The target is a helix-turn-helix DNA-binding domain protein from unclassified Caudoviricetes.

Target sequence: MKEKNVQKSTTPTRSEPTDLTYAVGLRVRALRERAGMTQVELASAVGYKDGTSITFIEQGRNNIKPDVLLLLCTALGTSPNELFGWDEGKK

Starting minibinder: MRKLKLQAQIAKMIMRMNAEERGDEQARRVVELIDRMQRAEGEELKAVAFELHEFYESLGKAPLGMYYFMNVILDEAEEALKELEAEEAQ

Computed backbone of the complex, before any changes:
Amino acid sequence: MKEKNVQKSTTPTRSEPTDLTYAVGLRVRALRERAGMTQVELASAVGYKDGTSITFIEQGRNNIKPDVLLLLCTALGTSPNELFGWDEGKK
Amino acid sequence: MRKLKLQAQIAKMIMRMNAEERGDEQARRVVELIDRMQRAEGEELKAVAFELHEFYESLGKAPLGMYYFMNVILDEAEEALKELEAEEAQ
């Protein structure tokens, strides 16, 4: 076993699940469809010029920008907890 | 003490809400680690960054948001470590 002070100078290596952004995108799409909104309508509600940014978010190609995240929850009639799955599975 | 970038500020707020409103012990732990990171210097910063990484790697079954926002927090910790290492090299 290594001494405690020997290995703390390097940046830790992190496992990065490649499907994380994709999973968020699927949730955004599901909530948008439940709200009866098109991608263009959702884009307009959060200040985008067209639906392209929403399409990319839903496909897992782009992350949600911080200033857009809260607007997105408001437009979809949801909360960060629902969007990000904190409410799942409780009995 | 260290200021968080906007996305990390949002991550901390969401973790705090889940700790306080739902009693989420993992979220409470993350908030405590972020508070320590913001105040940490030198070896303490290295130690907290390591603890954040261990917490992330030990997550098993956890909400999607725990993984999502932990990645934001780890990015912040890694940037802080790079700044520390640059200062120590001077």
């Amino acid at each position: 076993m290594k001494e405690k002070n020997v290995q703390k100078s390097t940046t830790p290596t992190r496992s990065e699940p490649t499907d994380l952004t994709y999973a968020v995108g699927l949730r955004v799409r599901a909530l948008r469809e439940r709200a009866g909104m098109t991608q263009v309508e959702l884009a307009s509600a959060v200040g985008y010029k067209d639906g392209t940014s929403i399409t990319f978010i839903e496909q897992g190609r782009n992350n949600i920008k911080p200033d857009v995240l809260l607007l997105l929850c408001t437009a979809l009639g949801t909360s960060p907890n629902e969007l990000f799955g904190w409410d799942e599975g409780k009995k | 003490m260290r200021k968080l970038k906007l996305q990390a500020q949002i991550a901390k707020m969401i973790m705090r809400m889940n700790a306080e409103e739902r009693g989420d012990e993992q979220a409470r732990r993350v908030v405590e680690l972020i508070d320590r990171m913001q105040r940490a210097e030198g070896e303490e910063l290295k130690a907290v960054a390591f603890e954040l990484h261990e917490f992330y790697e030990s997550l098993g079954k956890a909400p999607l948001g725990m993984y999502y926002f932990m990645n934001v927090i780890l990015d912040e910790a890694e940037e802080a470590l790079k700044e520390l290492e640059a200062e120590e090299a001077q």

Every structure and binding outcome described here is computationally predicted rather than measured.

## Round 1: binder Phe50

What does F50W, a larger aromatic in helix 3, do?

Result: Predicted binding is about the same, so the parent sequence, the best design so far, stays. Phe50 only grazes target Lys8, whereas tryptophan rests against target Thr10 and Pro12. This extra loop contact brings no evident benefit.

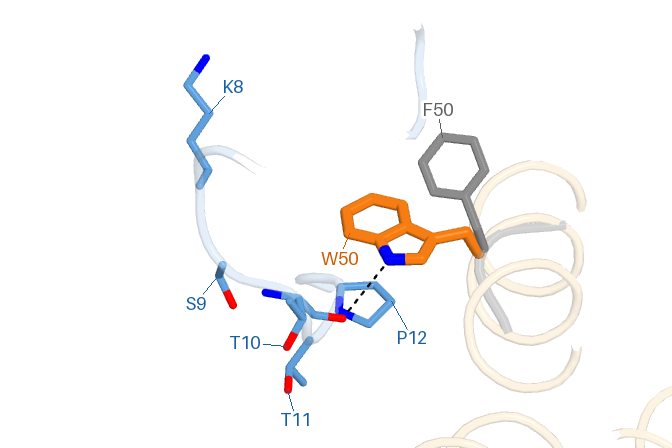
F50W near target Lys8, Thr10 and Pro12, with the old side chain gray, the new one orange and target residues blue. Throughout, dashed lines are the polar contacts of just the one model drawn; the text goes by what most predictions agree on, which may be fewer bonds.

## Round 2: binder Asn71

What happens when N71E puts a negative charge in helix 4?

Result: The swap is neutral in silico and is not kept. Asn71 hydrogen-bonds to target Arg14 through both backbone and side chain. Glutamate instead forms a salt bridge with Arg14 and touches target Leu20, apparently an even trade.

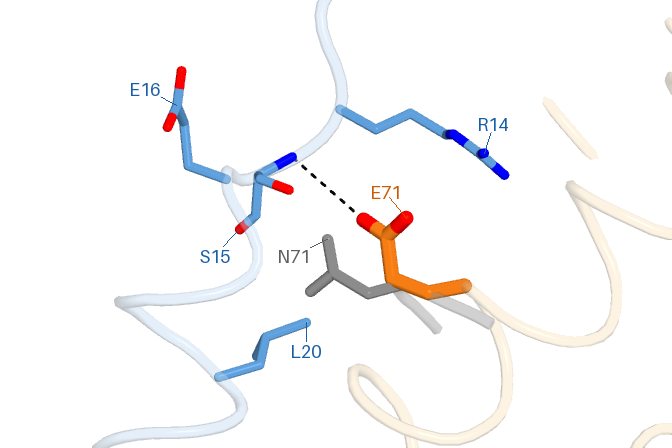
N71E with target Arg14 and Leu20.

## Round 3: binder His53

How does H53E, an acid in place of a ring in helix 3, fare?

Result: It roughly matches the parent sequence in silico and is set aside. Contact with target Pro12 disappears, the binder shifts, and its Asn71 loses the backbone hydrogen bond to target Arg14. These contacts seem dispensable here.

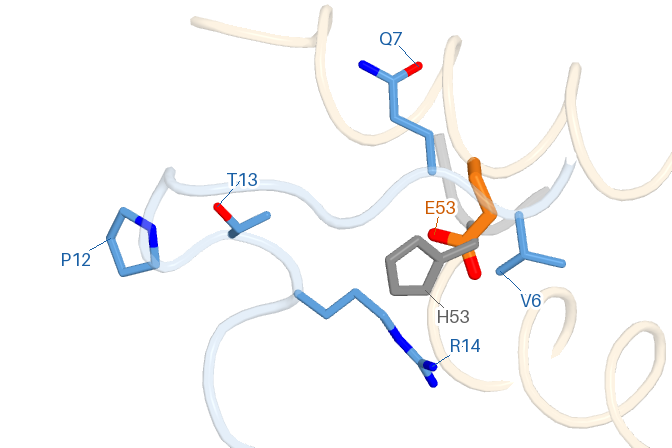
H53E with target Pro12, Thr13 and Arg14.

## Round 4: binder Phe69

What follows from F69E, which trades an aromatic in helix 4 for an acid?

Result: This is a far poorer predicted binder and is discarded. Phe69 sits against target Leu69, Phe84 and Trp86; with glutamate, the binder cannot be placed reliably. Burying a charge among these nonpolar side chains is probably too costly.

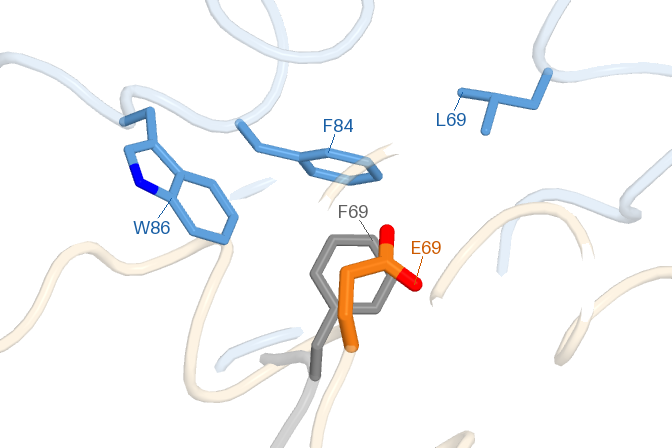
F69E with target Leu69, Phe84 and Trp86.

## Round 5: binder His53

What does a positive charge, H53K, do in helix 3?

Result: Predicted binding hardly changes, and the parent sequence stays. Lysine gives up target Pro12 without finding a lasting partner, and binder Asn71 loses both hydrogen bonds to target Arg14. At this stage, position 53 tolerates either charge.

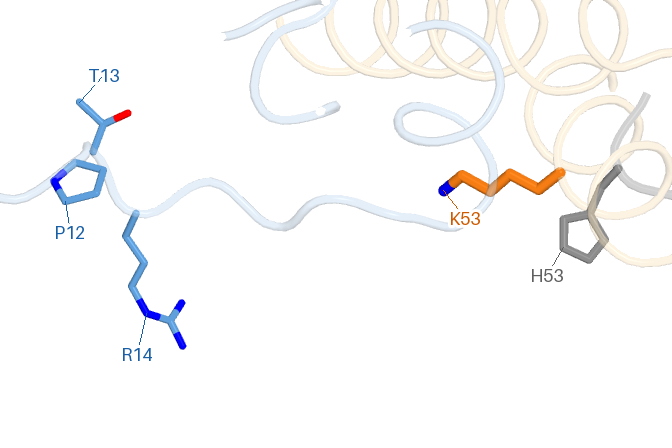
H53K with target Pro12, Thr13 and Arg14.

## Round 6: binder Phe69

How does the bigger ring of F69W compare?

Result: It outperforms the parent sequence in silico and is carried forward. Tryptophan meets the same target residues, Leu69, Phe84 and Trp86, so its broader surface may simply fill this hydrophobic patch more fully.

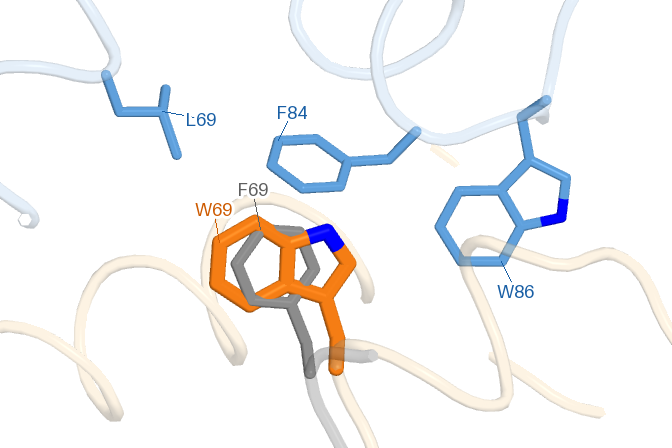
F69W with target Leu69, Phe84 and Trp86.

## Round 7: binder Leu64

What comes of L64I, which moves a side-chain branch at the start of helix 4?

Result: This far better predicted binder becomes the parent sequence. Leucine touches target Leu20, Ala23, Val24 and Phe84, while isoleucine touches Arg27 and Phe84. The binder repositions, and its Gln7 gains hydrogen bonds to the backbone and side chain of target Asp67.

Binder Leu6 leaves target Pro66, binder Ile14 leaves target Trp86, and binder Gly65 loses its backbone hydrogen bond to target Phe84. The benefit may therefore come from the new overall seating more than from local packing.

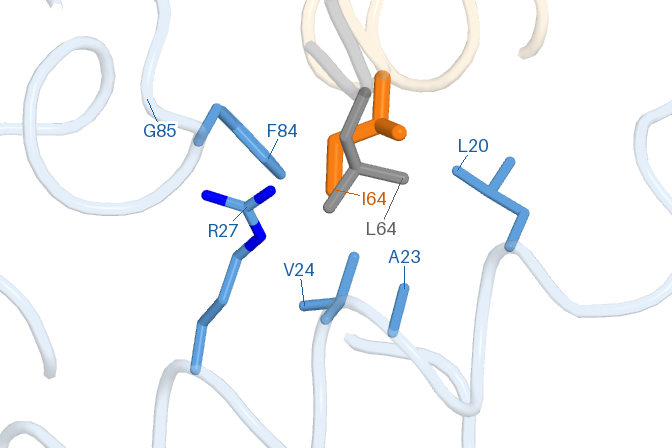
L64I with target Leu20, Ala23, Val24, Arg27 and Phe84.

## Round 8: binder Phe50

What does F50W do in this parent sequence?

Result: It is expected to hurt greatly and is dropped. Phe50 now lies against target Pro12, but tryptophan finds no stable partner. The binder regains its older Leu6, Ile14 and Gly65 contacts and loses the bonds from its Gln7 to target Asp67. A once harmless swap seems to upset the new seating.

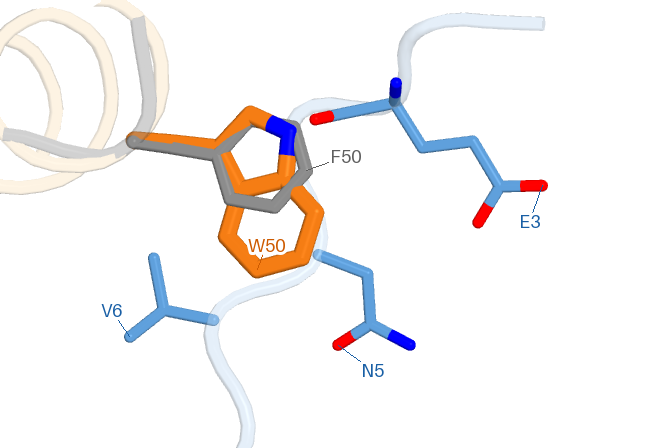
F50W near target Glu3, Asn5 and Val6, with the old binder overlaid on the new pose.

## Round 9: binder Glu57

How does E57N, a shorter, uncharged residue in helix 3, perform?

Result: It underperforms badly in silico and is not kept. Asparagine retains hydrogen bonds to target Ser15 and adds one to the Thr13 backbone, but loses contact with Arg14. The older contacts return as binder Gln7 releases target Asp67, which may outweigh the added bond.

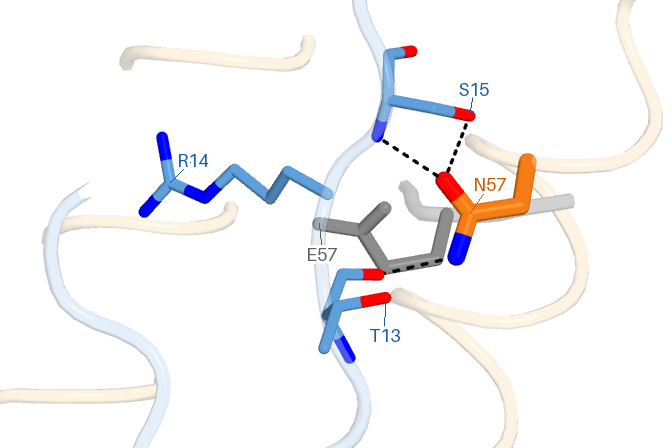
E57N with target Thr13, Arg14 and Ser15.

## Round 10: binder Ile10

What is the effect of I10T, a smaller, polar residue in helix 1?

Result: The design is a much poorer predicted binder, so Ile10 stays. Isoleucine spans target Pro66, Asp67 and Leu70, whereas threonine only brushes Pro66. The binder moves and its Gln7 loses Asp67, suggesting that Ile10 helps hold helix 1 in place.

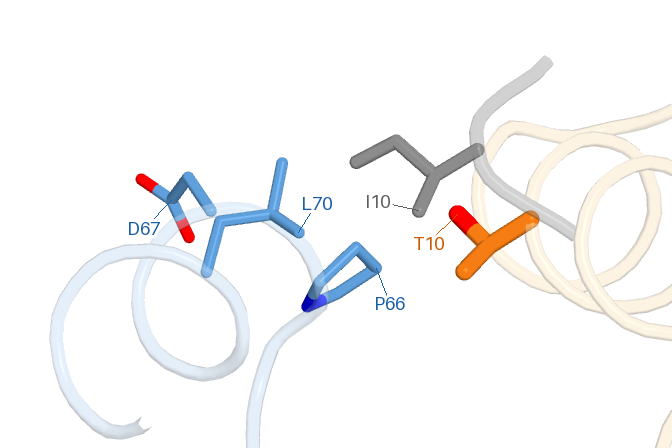
I10T with target Pro66, Asp67 and Leu70.

## Round 11: binder Ile10

What about I10K, a positive charge near target Asp67?

Result: The swap is expected to hurt severely and is rejected. No dependable binding arrangement emerges. Although lysine could in principle pair with aspartate, it probably cannot replace isoleucine's compact nonpolar fit against target Pro66 and Leu70.

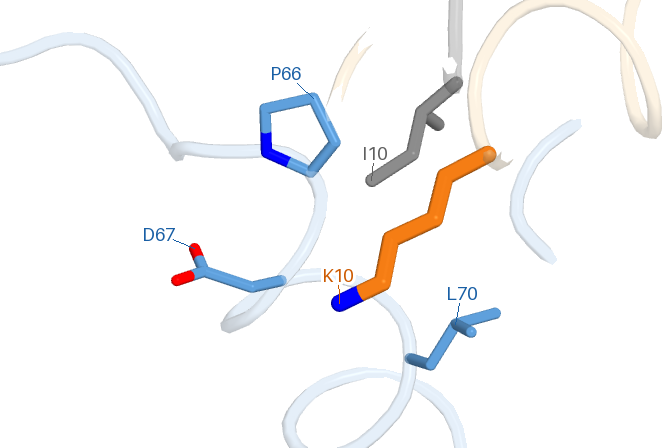
I10K with target Pro66, Asp67 and Leu70.

## Round 12: binder His53

How does the nonpolar swap H53L turn out?

Result: It strongly underperforms in silico, and His53 stays. Both residues touch target Pro12, so local contacts do not explain the drop. The binder does shift, again separating its Gln7 from target Asp67. The earlier, tolerated swaps here were made in a different parent sequence.

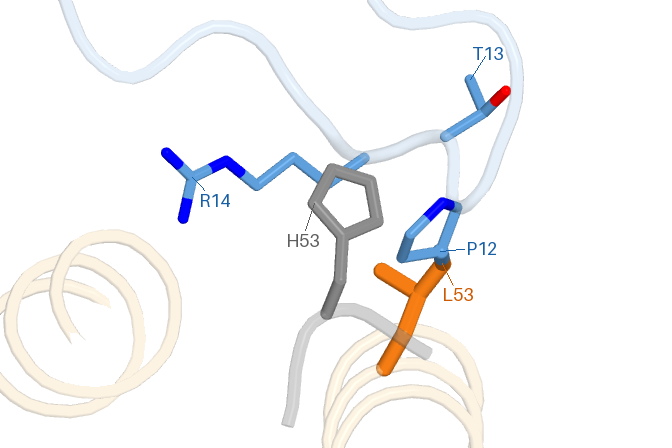
H53L with target Pro12, Thr13 and Arg14.

## Round 13: binder Ile10

What does a large aromatic, I10W, do in helix 1?

Result: It gives a far poorer predicted binder and is discarded. Tryptophan keeps target Leu70 but loses Pro66 and Asp67, and binder Gln7 also lets go of Asp67. Taken with threonine and lysine, this suggests that the site needs the right shape as well as hydrophobicity.

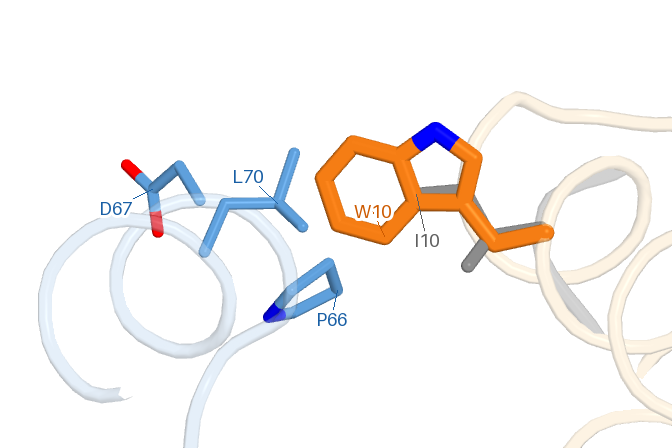
I10W with target Pro66, Asp67 and Leu70, with the old binder overlaid on the new pose.

## Round 14: binder Gln7, Ile14 and Glu57

What happens when Q7N and I14M in helix 1 join E57N in helix 3?

Result: The combination is expected to help, and all three swaps enter the parent sequence. Binder Asn7 keeps target Pro66 and the hydrogen bond to the Asp67 backbone, though not the one to its side chain. Binder Met14 touches target Pro80, as isoleucine does. Binder Asn57 bonds to the backbones of target Thr13 and Ser15, giving up Arg14.

Elsewhere, binder Asp24 gains a salt bridge to target Lys90, and binder Tyr56 switches its hydrogen bond from target Ser15 to Glu16. No single swap can be credited from this round, though E57N's earlier penalty evidently depends on context.

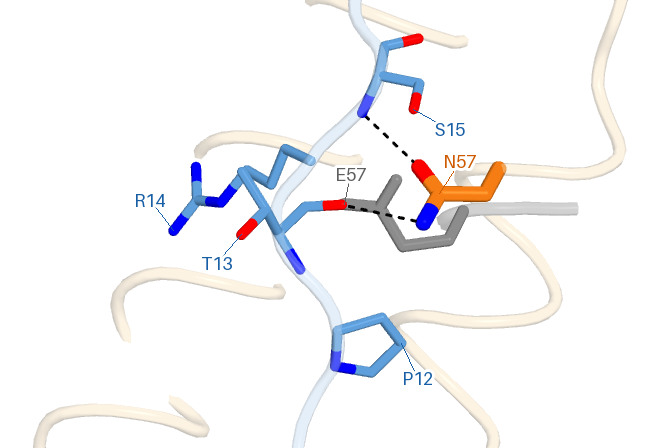
E57N with target Thr13, Arg14 and Ser15.

## Round 15: binder Asn7

What does restoring glutamine with N7Q do?

Result: It underperforms by a wide margin in silico, so Asn7 stays. Glutamine touches target Pro66 but misses the Asp67 backbone. Binder Ile10 loses target Asp67 and Leu70, and binder Asp24 loses target Lys90. This isolates Asn7 as important in this sequence, perhaps because its shorter amide suits the spacing.

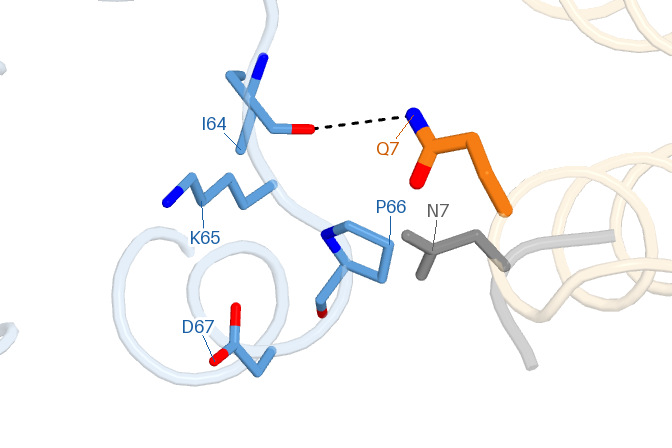
N7Q with target Pro66 and Asp67.

## Round 16: binder Met15, Met66 and Asn71

How do M15L in helix 1 and M66I and N71R in helix 4 fare together?

Result: They make a much poorer predicted binder, and none is kept. Binder Leu15 mostly withdraws from target Trp86, while binder Ile66 maintains contact with it. Arginine forfeits Asn71's hydrogen bonds to target Arg14 and Glu16 and only skims Pro17 and Leu20. Those losses and repulsion from Arg14 are plausible causes, but the swaps are not separated here.

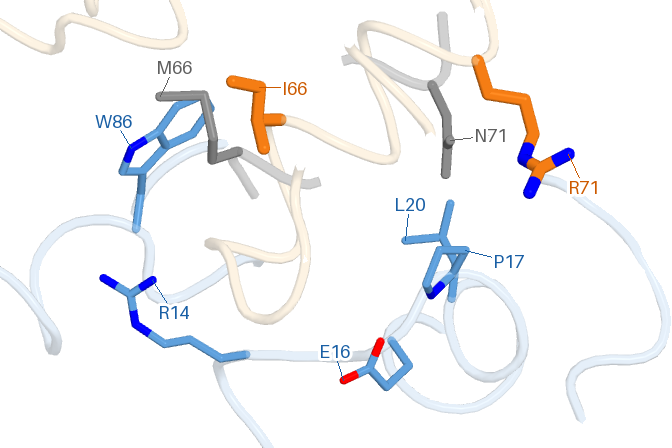
N71R and M66I with target Arg14, Glu16, Pro17, Leu20 and Trp86.

## Round 17: binder Ile64

What happens when I64Q puts an amide at the start of helix 4?

Result: It is expected to hurt substantially and is dropped. Isoleucine now contacts target Leu20, Ala23, Val24, Arg27 and Phe84; glutamine retains only Leu20. A polar side chain probably suits this largely nonpolar surface poorly.

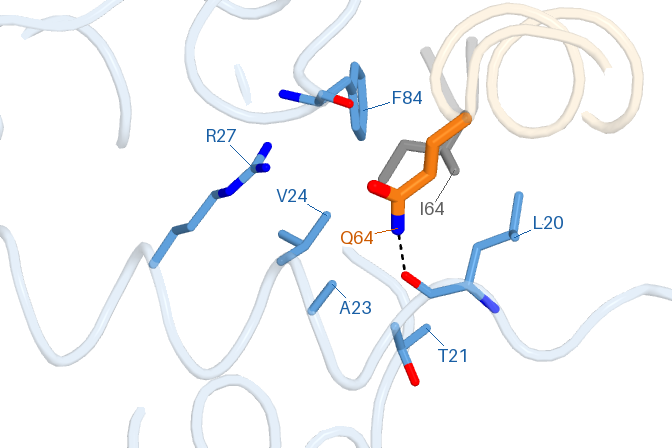
I64Q with target Leu20, Ala23, Val24, Arg27 and Phe84.

## Round 18: binder Met15

What does M15L do alone?

Result: Predicted binding is essentially unchanged, and the parent sequence stays. Leucine again makes only glancing contact with target Trp86, and binder Asn71 loses its bond to target Glu16. The drop in round 16 therefore probably involves N71R, M66I or the combination.

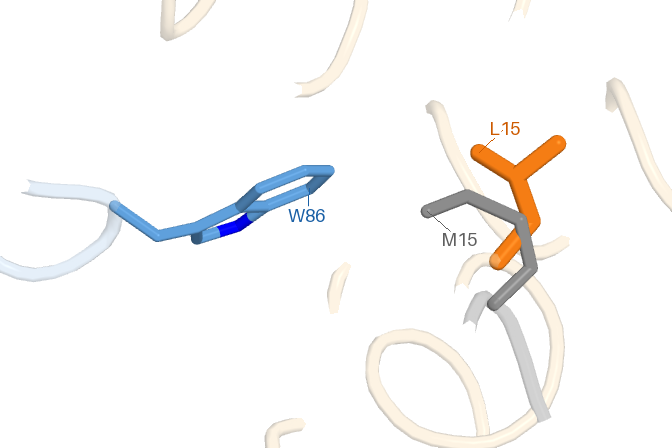
M15L with target Trp86.

## Which design comes out ahead?

The round 14 design, carrying Q7N, I14M, E57N, L64I and F69W, is a far better predicted binder than the start.

Final sequence: MRKLKLNAQIAKMMMRMNAEERGDEQARRVVELIDRMQRAEGEELKAVAFELHEFYNSLGKAPIGMYYWMNVILDEAEEALKELEAEEAQ

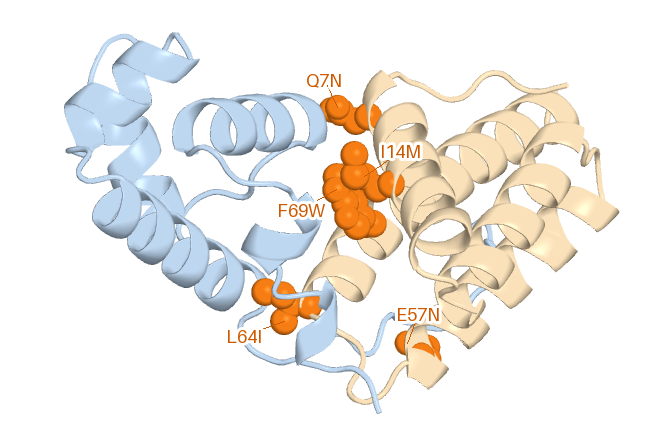
The final complex, with the target pale blue, the binder pale orange and side chains that differ from the start as orange spheres.

## What does this target want from a binder?

The predictions favor well-fitted hydrophobic side chains at three binder positions: Ile10 against target Pro66 and Leu70, Ile64 against target Leu20, Ala23, Val24 and Phe84, and Trp69 against target Pro66, Leu69 and Phe84. They also favor an amide at binder position 7 that reaches the target Asp67 backbone, which in the final sequence means asparagine.

Around this core, the favored model pairs binder Tyr56, Asn57 and Asn71 with the target loop from Thr13 to Glu16, and binder Asp75 and Glu78 with target Arg14, although these acids are never varied.

The predictions argue against polar or charged residues at the three hydrophobic positions, and against extra bulk at position 10. Once the binder carries Ile64, F50W and H53L are also best avoided: like several other unfavorable swaps, they come with the loss of binder position 7's hold on target Asp67.